# Interface swaps in a minibinder against transferrin-binding protein B

The target was the transferrin-binding protein B C-lobe/N-lobe beta-barrel domain-containing protein of *Actinobacillus pleuropneumoniae*.

Target sequence: MNSIKVDGIEIKFADATKAEGNWKVSPDNSLVVCCDKYSSVRFGVYESKGKSYSFYNGNATAEMPTSGKFTYTGDAYLLASVVGNGAESIGTSKFEADFGTKKLTGTLTFDKLKDSKNVDIDSKISGNSFTGKATFDSFKGTDAIVEGKFYGENAKELAGAFDSAKEKGAKLGDKSWGGVFGAKQQK

Starting binder sequence: LSKKDRIKEIKEENPYGYEVKVKVLDLEPDPDSEDGKYRLRVRFFFFKDGELKNVGRKVYILDDDPDDFDIDDVDFDIDDLIDEFFG

The two are predicted to dock like this:
């Protein structure tokens, strides 16, 4: 993958296929992308004019497993806004997928936050996609909507986004939180 | 407002070995200020050995006129930043 589209704008990653390590930051610091350990998906954050956007894209799984339980581990990125402040952090992800029951549950961990709390994800699998909710104790009373897909052969990778502004009845404003994650199967 | 999309690299050595990049998100009037102060929102990127180890955001309250703003005049204390974003 050498590019993504954000709001109809194609964003190219020069030399992204040569990336070593984890997250890459574009020279103008507007794009943060993860990363070459994922063979089928890229995900990250794009910032322009003070607004940030989460993205995930890749080669979506064509034929999904119909049974079995699988563990995925990976990466996560948190964006949170509060009145007068904001928070941003990179972290890790862990998921359990049960393709028989169509459940995907997981935890995003942001251990660099002062009041480190996990973001807990509870989702349902439908086709090669999943939807659900995320909860975060630091933002009690406002859940985030989770959306995502599986990528690569045999659903070997997954990625998705969470966004409290998409919660039905939620208000953008004083407190909003969201981000993006990706993970790959552990054998 | 003129474009204030400034990027600054903090080159000061520190005992933690971090390289810090700063990007201004915006500089807007502070809605909570009766004195006409401005709110500077910035992003931080923390690198060690060429790898991104964390990111962060912070708000600074300034008296500066946006037309005269220069990111190089802001004193970013790297020890305080590391303490805030790495615990």
């Amino acid at each position: 993958m050498n590019s993504i589209k954000v709001d109809g704008i194609e964003i190219k990653f020069a030399d992204a296929t040569k990336a070593e390590g984890n997250w890459k930051v574009s020279p103008d610091n507007s794009l943060v992308v993860c990363c070459d350990k994922y063979s089928s998906v890229r995900f990250g954050v794009y910032e322009s004019k003070g607004k940030s956007y989460s993205f995930y894209n890749g080669n979506a799984t064509a034929e999904m497993p119909t049974s079995g339980k699988f563990t995925y581990t990976g990466d996560a990125y948190l964006l949170a806004s509060v009145v007068g402040n904001g928070a941003e952090s990179i972290g890790t992800s862990k998921f359990e997928a049960d393709f028989g029951t169509k459940k995907l549950t997981g935890t995003l961990t942001f251990d660099k936050l002062k009041d480190s709390k996990n973001v807990d994800i509870d989702s349902k699998i439908s086709g090669n996609s999943f939807t659900g909710k995320a909860t975060f104790d630091s933002f009690k009373g406002t859940d985030a909507i989770v959306e995502g897909k599986f990528y690569g052969e045999n659903a070997k990778e997954l990625a998705g986004a969470f966004d409290s502004a998409k919660e039905k009845g939620a208000k953008l404003g004083d407190k909003s939180w969201g981000g993006v994650f990706g993970a790959k199967q552990q054998k | 407002l003129s474009k204030k999309d400034r990027i600054k690299e903090i080159k000061e050595e520190n005992p933690y070995g971090y390289e810090v990049k700063v990007k201004v998100l915006d500089l807007e009037p502070d809605p909570d200020s009766e004195d006409g102060k401005y709110r500077l929102r910035v992003r931080f990127f923390f690198f060690k050995d060429g790898e991104l180890k964390n990111v962060g955001r912070k708000v600074y309250i300034l008296d500066d006129d946006p037309d005269d703003f220069d990111i190089d005049d802001v004193d970013f204390d790297i020890d305080d930043l590391i303490d805030e974003f790495f615990g």

All structures, and the direction of every change in binding, were computed and were not checked by experiment.

## The central strands of the binder's sheet

Leu25His/Phe45Asn was predicted to be severely damaging relative to the starting design, which served as the reference. Binder Leu25, on strand 2, had rested against target Glu47 and Gly50, while binder Phe45, on strand 3, had covered target Val25 and Asn29. The variant could not be placed reliably on the target. The polar replacements probably removed useful nonpolar packing, although their effects were not separated.

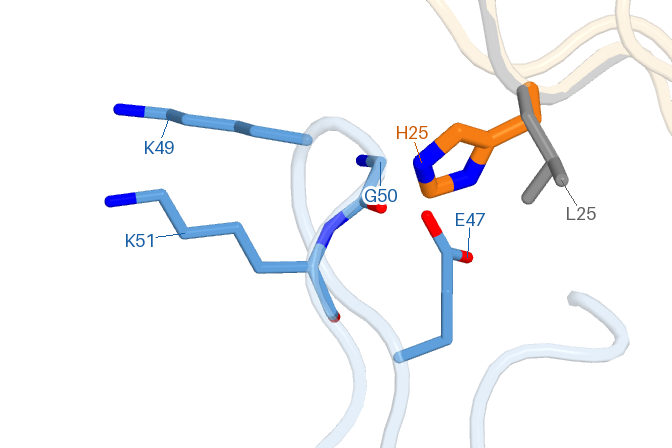
Leu25His is overlaid on the reference pose, with the old side chain in gray, the new one in orange, and target Glu47, Lys49 and Gly50 in blue. Dashes in these pictures mark polar contacts in a single prediction; some don't hold up in repeat predictions, and the text doesn't count them.

Arg43Tyr/Arg57Ala was expected to reduce affinity sharply. Both binder arginines had formed salt bridges with target Glu88. Arg43 had also hydrogen-bonded to the target's Tyr77 and Asn29 backbone, and Arg57 to its Ser52. No dependable complex emerged, plausibly because neither tyrosine nor alanine could balance the glutamate's charge.

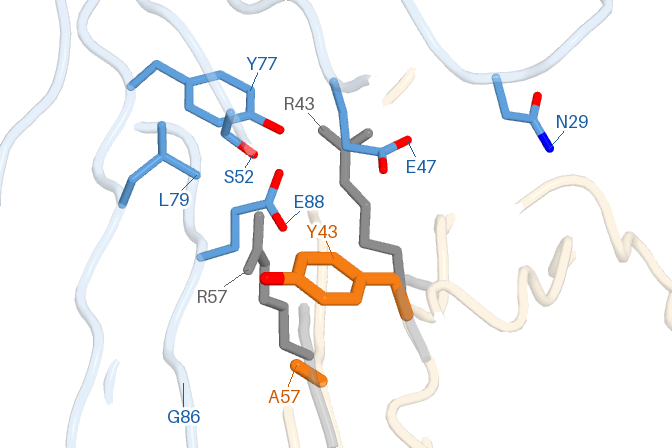
Arg43Tyr/Arg57Ala is overlaid on the reference pose near target Asn29, Ser52, Tyr77 and Glu88.

Phe45Ser/Glu84Ala was a far poorer predicted binder, and its position on the target was uncertain. Serine was too small to replace the binder's aromatic ring over target Val25 and Asn29, whereas Glu84, on the binder's helix, had only grazed target Lys114. Loss of the ring therefore seemed the likelier cause, though neither swap was tested alone.

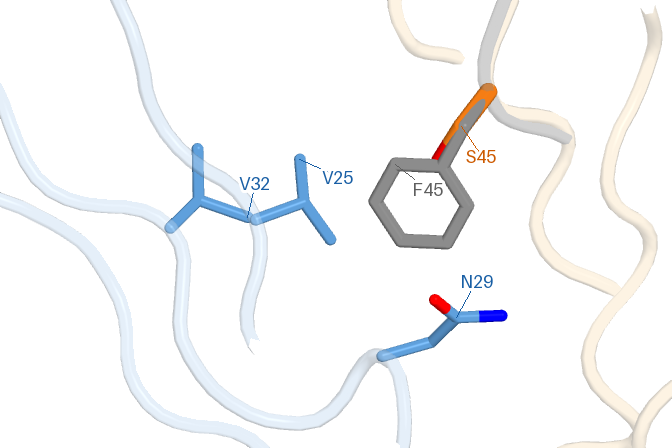
Phe45Ser is shown on the reference pose with target Val25, Asn29 and Val32.

## The binder's sheet and helix against the target's loops

Lys58Arg was predicted to be harmless, with no clear benefit, and was not kept. Lys58, on binder strand 4, had lacked a steady partner, and the arginine only brushed target Asn85. Elsewhere, binder Glu51 gained packing and a hydrogen bond with target Asn22, without an evident predicted advantage.

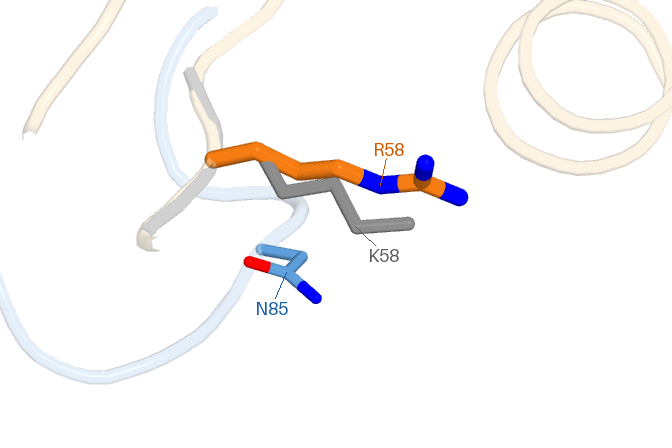
Lys58Arg is shown beside target Asn85.

Lys21Arg/Phe86Ile was expected to enhance affinity and became the reference. On binder strand 2, Lys21 had scarcely reached target Asn29, whereas Arg21 lay against it and hydrogen-bonded to both that residue and the target's Ser26 backbone. On the helix, binder Phe86 had packed against target Lys112, and Ile86 instead bonded to it through its own backbone. Binder Lys23 lost a hydrogen bond to the target's Asp28 backbone. Arginine's multiple donors plausibly suited this polar loop, but the gain could not be assigned to either swap.

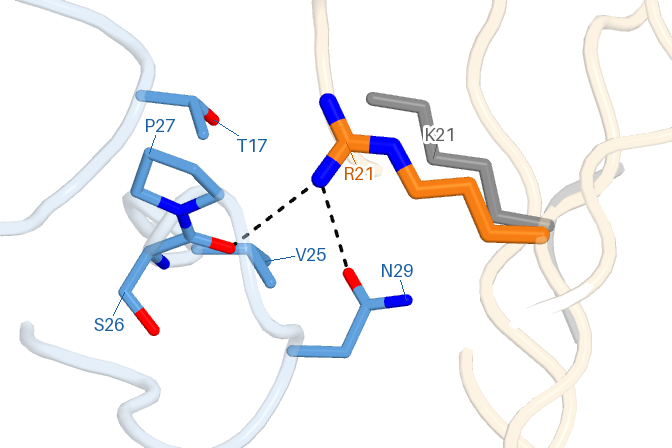
Lys21Arg is shown with target Val25, Ser26, Pro27 and Asn29.

Arg21Leu was predicted to be very harmful, and no convincing bound arrangement was found. The leucine side chain could not donate the hydrogen bonds that binder Arg21 had made to target Ser26 and Asn29. As a single swap, it showed that position 21 mattered, probably through that polar hold on the loop.

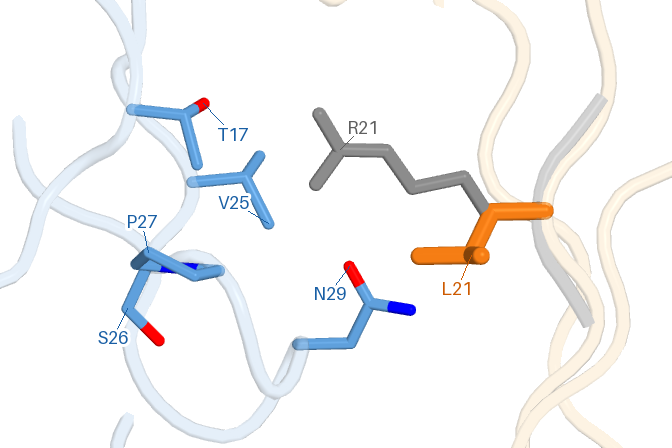
Arg21Leu is overlaid on the reference pose beside target Val25, Ser26 and Asn29.

## The sheet face over target Val25 and Glu88

Arg41Leu/Val55Lys was expected to hurt binding badly. Binder Arg41, on strand 3, had made no lasting contact, but Val55, on strand 4, had nestled against target Tyr77, Glu88 and Ser89. The variant had no reliable placement. A long, charged lysine may have fitted poorly in the valine's space despite the nearby glutamate, although an effect of Arg41Leu could not be excluded.

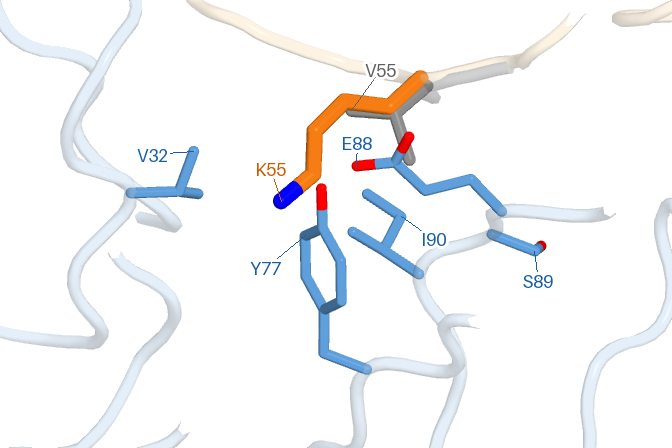
Val55Lys is shown on the reference pose among target Tyr77, Glu88, Ser89 and Ile90.

For Phe47Leu/Glu84Ser, affinity was expected to fall steeply. Binder Phe47, on strand 3, had leaned on target Val25, while binder Glu84 had only skimmed target Lys114. With no trustworthy complex to inspect, one possible explanation was that leucine, though hydrophobic, lacked the reach and flat surface of the ring.

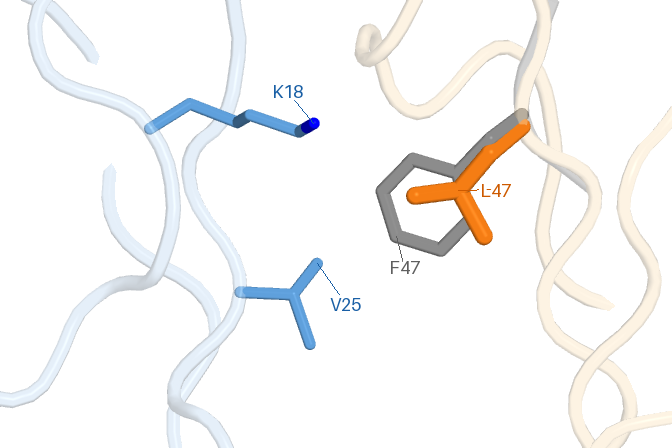
Phe47Leu is overlaid on the reference pose near target Lys18 and Val25.

Arg43Glu/Arg57Leu was predicted to be highly damaging and yielded no well-defined complex. The swaps removed the binder's salt bridges to target Glu88, along with the side chain that had hydrogen-bonded to target Asn29 and Tyr77. A glutamate at binder position 43 would also have faced the target's carboxylate, probably turning attraction into repulsion.

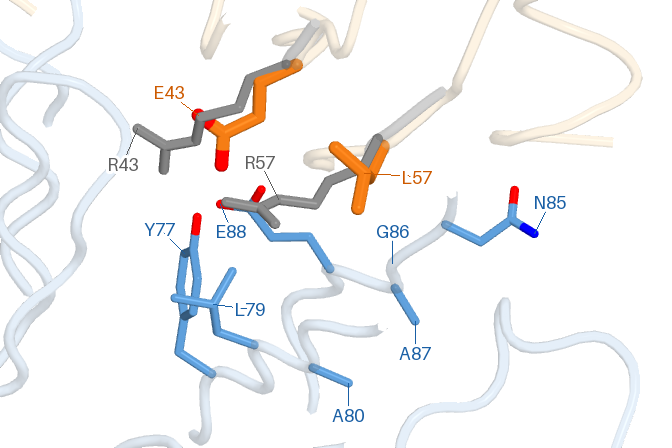
Arg43Glu/Arg57Leu is shown on the reference pose with target Tyr77, Gly86 and Glu88.

Leu25Ala/Arg43Tyr made a much poorer predicted binder, whose docking remained unresolved. Alanine shortened the binder side chain that had touched target Glu47, and tyrosine removed a positive charge beside target Glu88. Retaining binder Arg57 was not enough to offset the pair, though the share due to each swap was unknown.

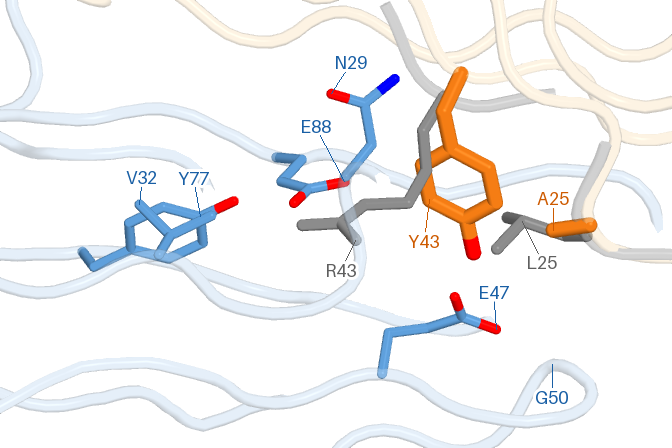
Leu25Ala/Arg43Tyr is overlaid on the reference pose near target Asn29, Glu47, Tyr77 and Glu88.

Leu52Tyr/Ile86Val was expected to reduce affinity greatly. Leu52, on binder strand 4, had sat against target Trp23 and Val25, and the backbone of binder Ile86 had bonded to target Lys112. The variant could not be docked with confidence. Because valine could in principle keep a backbone bond, a poor fit of the bulkier, more polar tyrosine was a reasonable but unproven explanation.

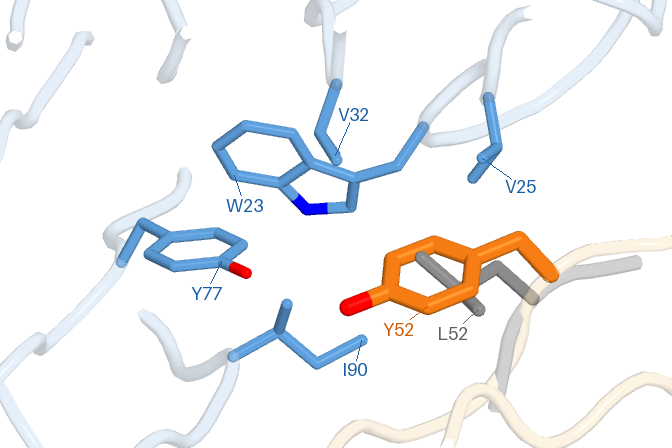
Leu52Tyr is shown on the reference pose with target Trp23, Val25 and Ile90.

## The target's Asp28 loop and Glu88 strand

Ile7Lys/Lys58Arg was predicted to be advantageous, and both swaps were carried into the new reference. On binder strand 1, Ile7 had rested against target Asp28, whereas Lys7 hydrogen-bonded to the backbone of target Pro27. Binder Arg58 again made only glancing contact with target Asn85. Lys58Arg alone had been neutral in the starting design, which suggested that the benefit came from placing a positive donor beside an acidic loop. Ile7Lys was not tested by itself, however.

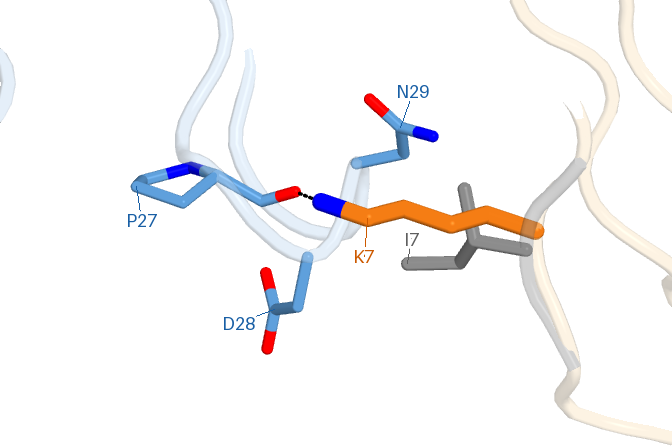
Ile7Lys is shown beside target Pro27, Asp28 and Asn29.

Leu52His/Arg57Lys was predicted to be strongly harmful, leaving no credible bound model. Histidine brought polarity where binder Leu52 had met target Trp23 and Val25. Lysine kept the charge of binder Arg57, which had lain along target Ala87 and paired with target Glu88, but lacked its broad guanidinium group. Either change could have accounted for the loss.

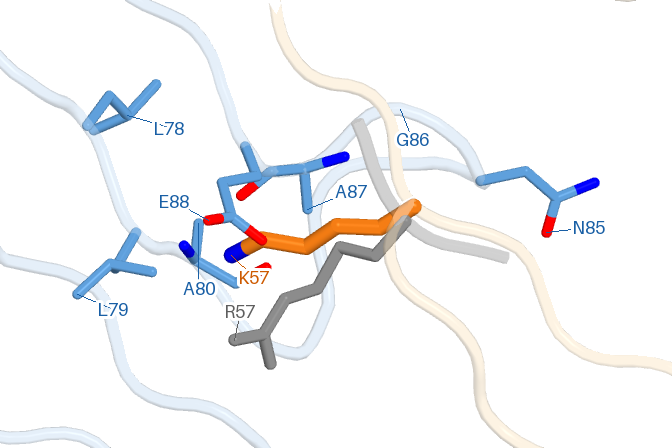
Arg57Lys is overlaid on the reference pose near target Gly86, Ala87 and Glu88.

Lys23Arg gave a better predicted binder and was adopted as the reference. In the preceding reference, Lys23 on binder strand 2 had touched target Asn29, formed a salt bridge with target Glu47 and regained its bond to the target's Asp28 backbone. Arg23 preserved all of these and also reached target Ser30, while binder Arg21 gained packing against target Val25. The larger cationic group apparently filled out the contact with the loop without sacrificing the charge pair.

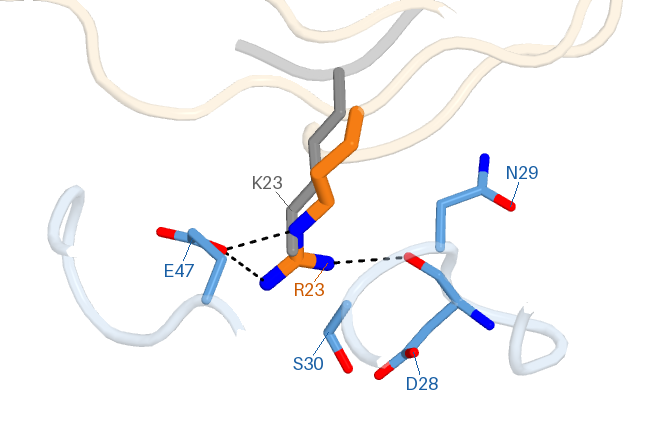
Lys23Arg is shown with target Asp28, Asn29, Ser30 and Glu47.

Val55Ile was predicted to be tolerated, with about the same binding as the reference, and was not retained. Like valine, the binder's isoleucine contacted target Tyr77, Glu88 and Ile90, but it exchanged target Ser89 for Val32. Binder Arg43 also recovered a hydrogen bond to target Tyr77. The site seemed to have room for a slightly larger branched side chain without rewarding it.

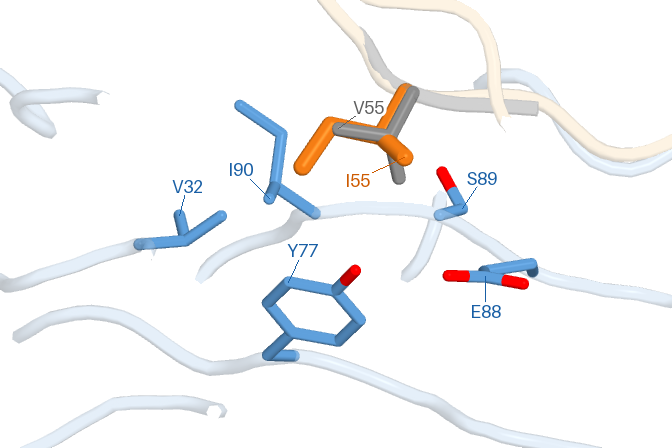
Val55Ile is shown among target Val32, Tyr77, Glu88, Ser89 and Ile90.

## The interface as a whole

The best design overall carried Ile7Lys/Lys21Arg/Lys23Arg/Lys58Arg/Phe86Ile. It was a far better predicted binder than the starting design, and its interface was modelled with confidence.

Final binder sequence: LSKKDRKKEIKEENPYGYEVRVRVLDLEPDPDSEDGKYRLRVRFFFFKDGELKNVGRRVYILDDDPDDFDIDDVDFDIDDLIDEFIG

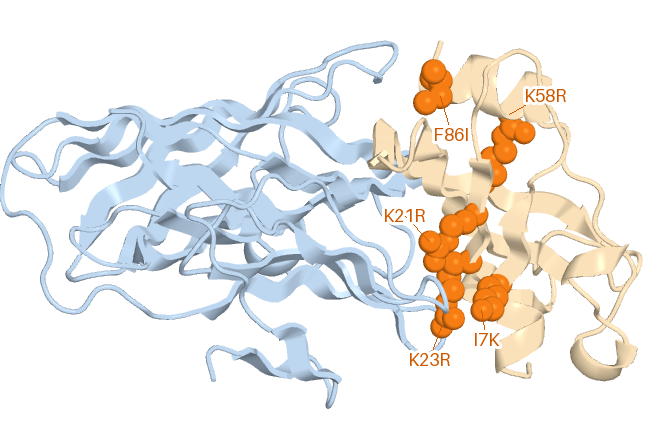
The final complex is shown with the target in pale blue, the binder in pale orange, and side chains that differ from the start as orange spheres.

The predictions favored long, positively charged hydrogen-bond donors along the target loop from Ser26 to Ser30. Single swaps supported arginine over leucine at binder position 21 and over lysine at position 23, while the evidence for lysine at position 7 was less direct. They also favored keeping binder Arg43 and Arg57 around target Glu88, where the final model showed a salt bridge from Arg43 and packing from both. Binder Arg58 and Ile86 were carried forward without evidence of an individual benefit.

Beside these polar contacts, the favored designs kept a nonpolar face. Binder Phe45 and Phe47 covered target Val25, binder Leu52 met target Trp23, and binder Leu25 lay against target Glu47. Either valine or isoleucine suited binder position 55, next to target Tyr77 and Ile90. The predictions argued against shrinking this face, adding polarity or charge to it, or replacing the arginines facing target Glu88, although those cautions rested on paired swaps and were less certain for any one position.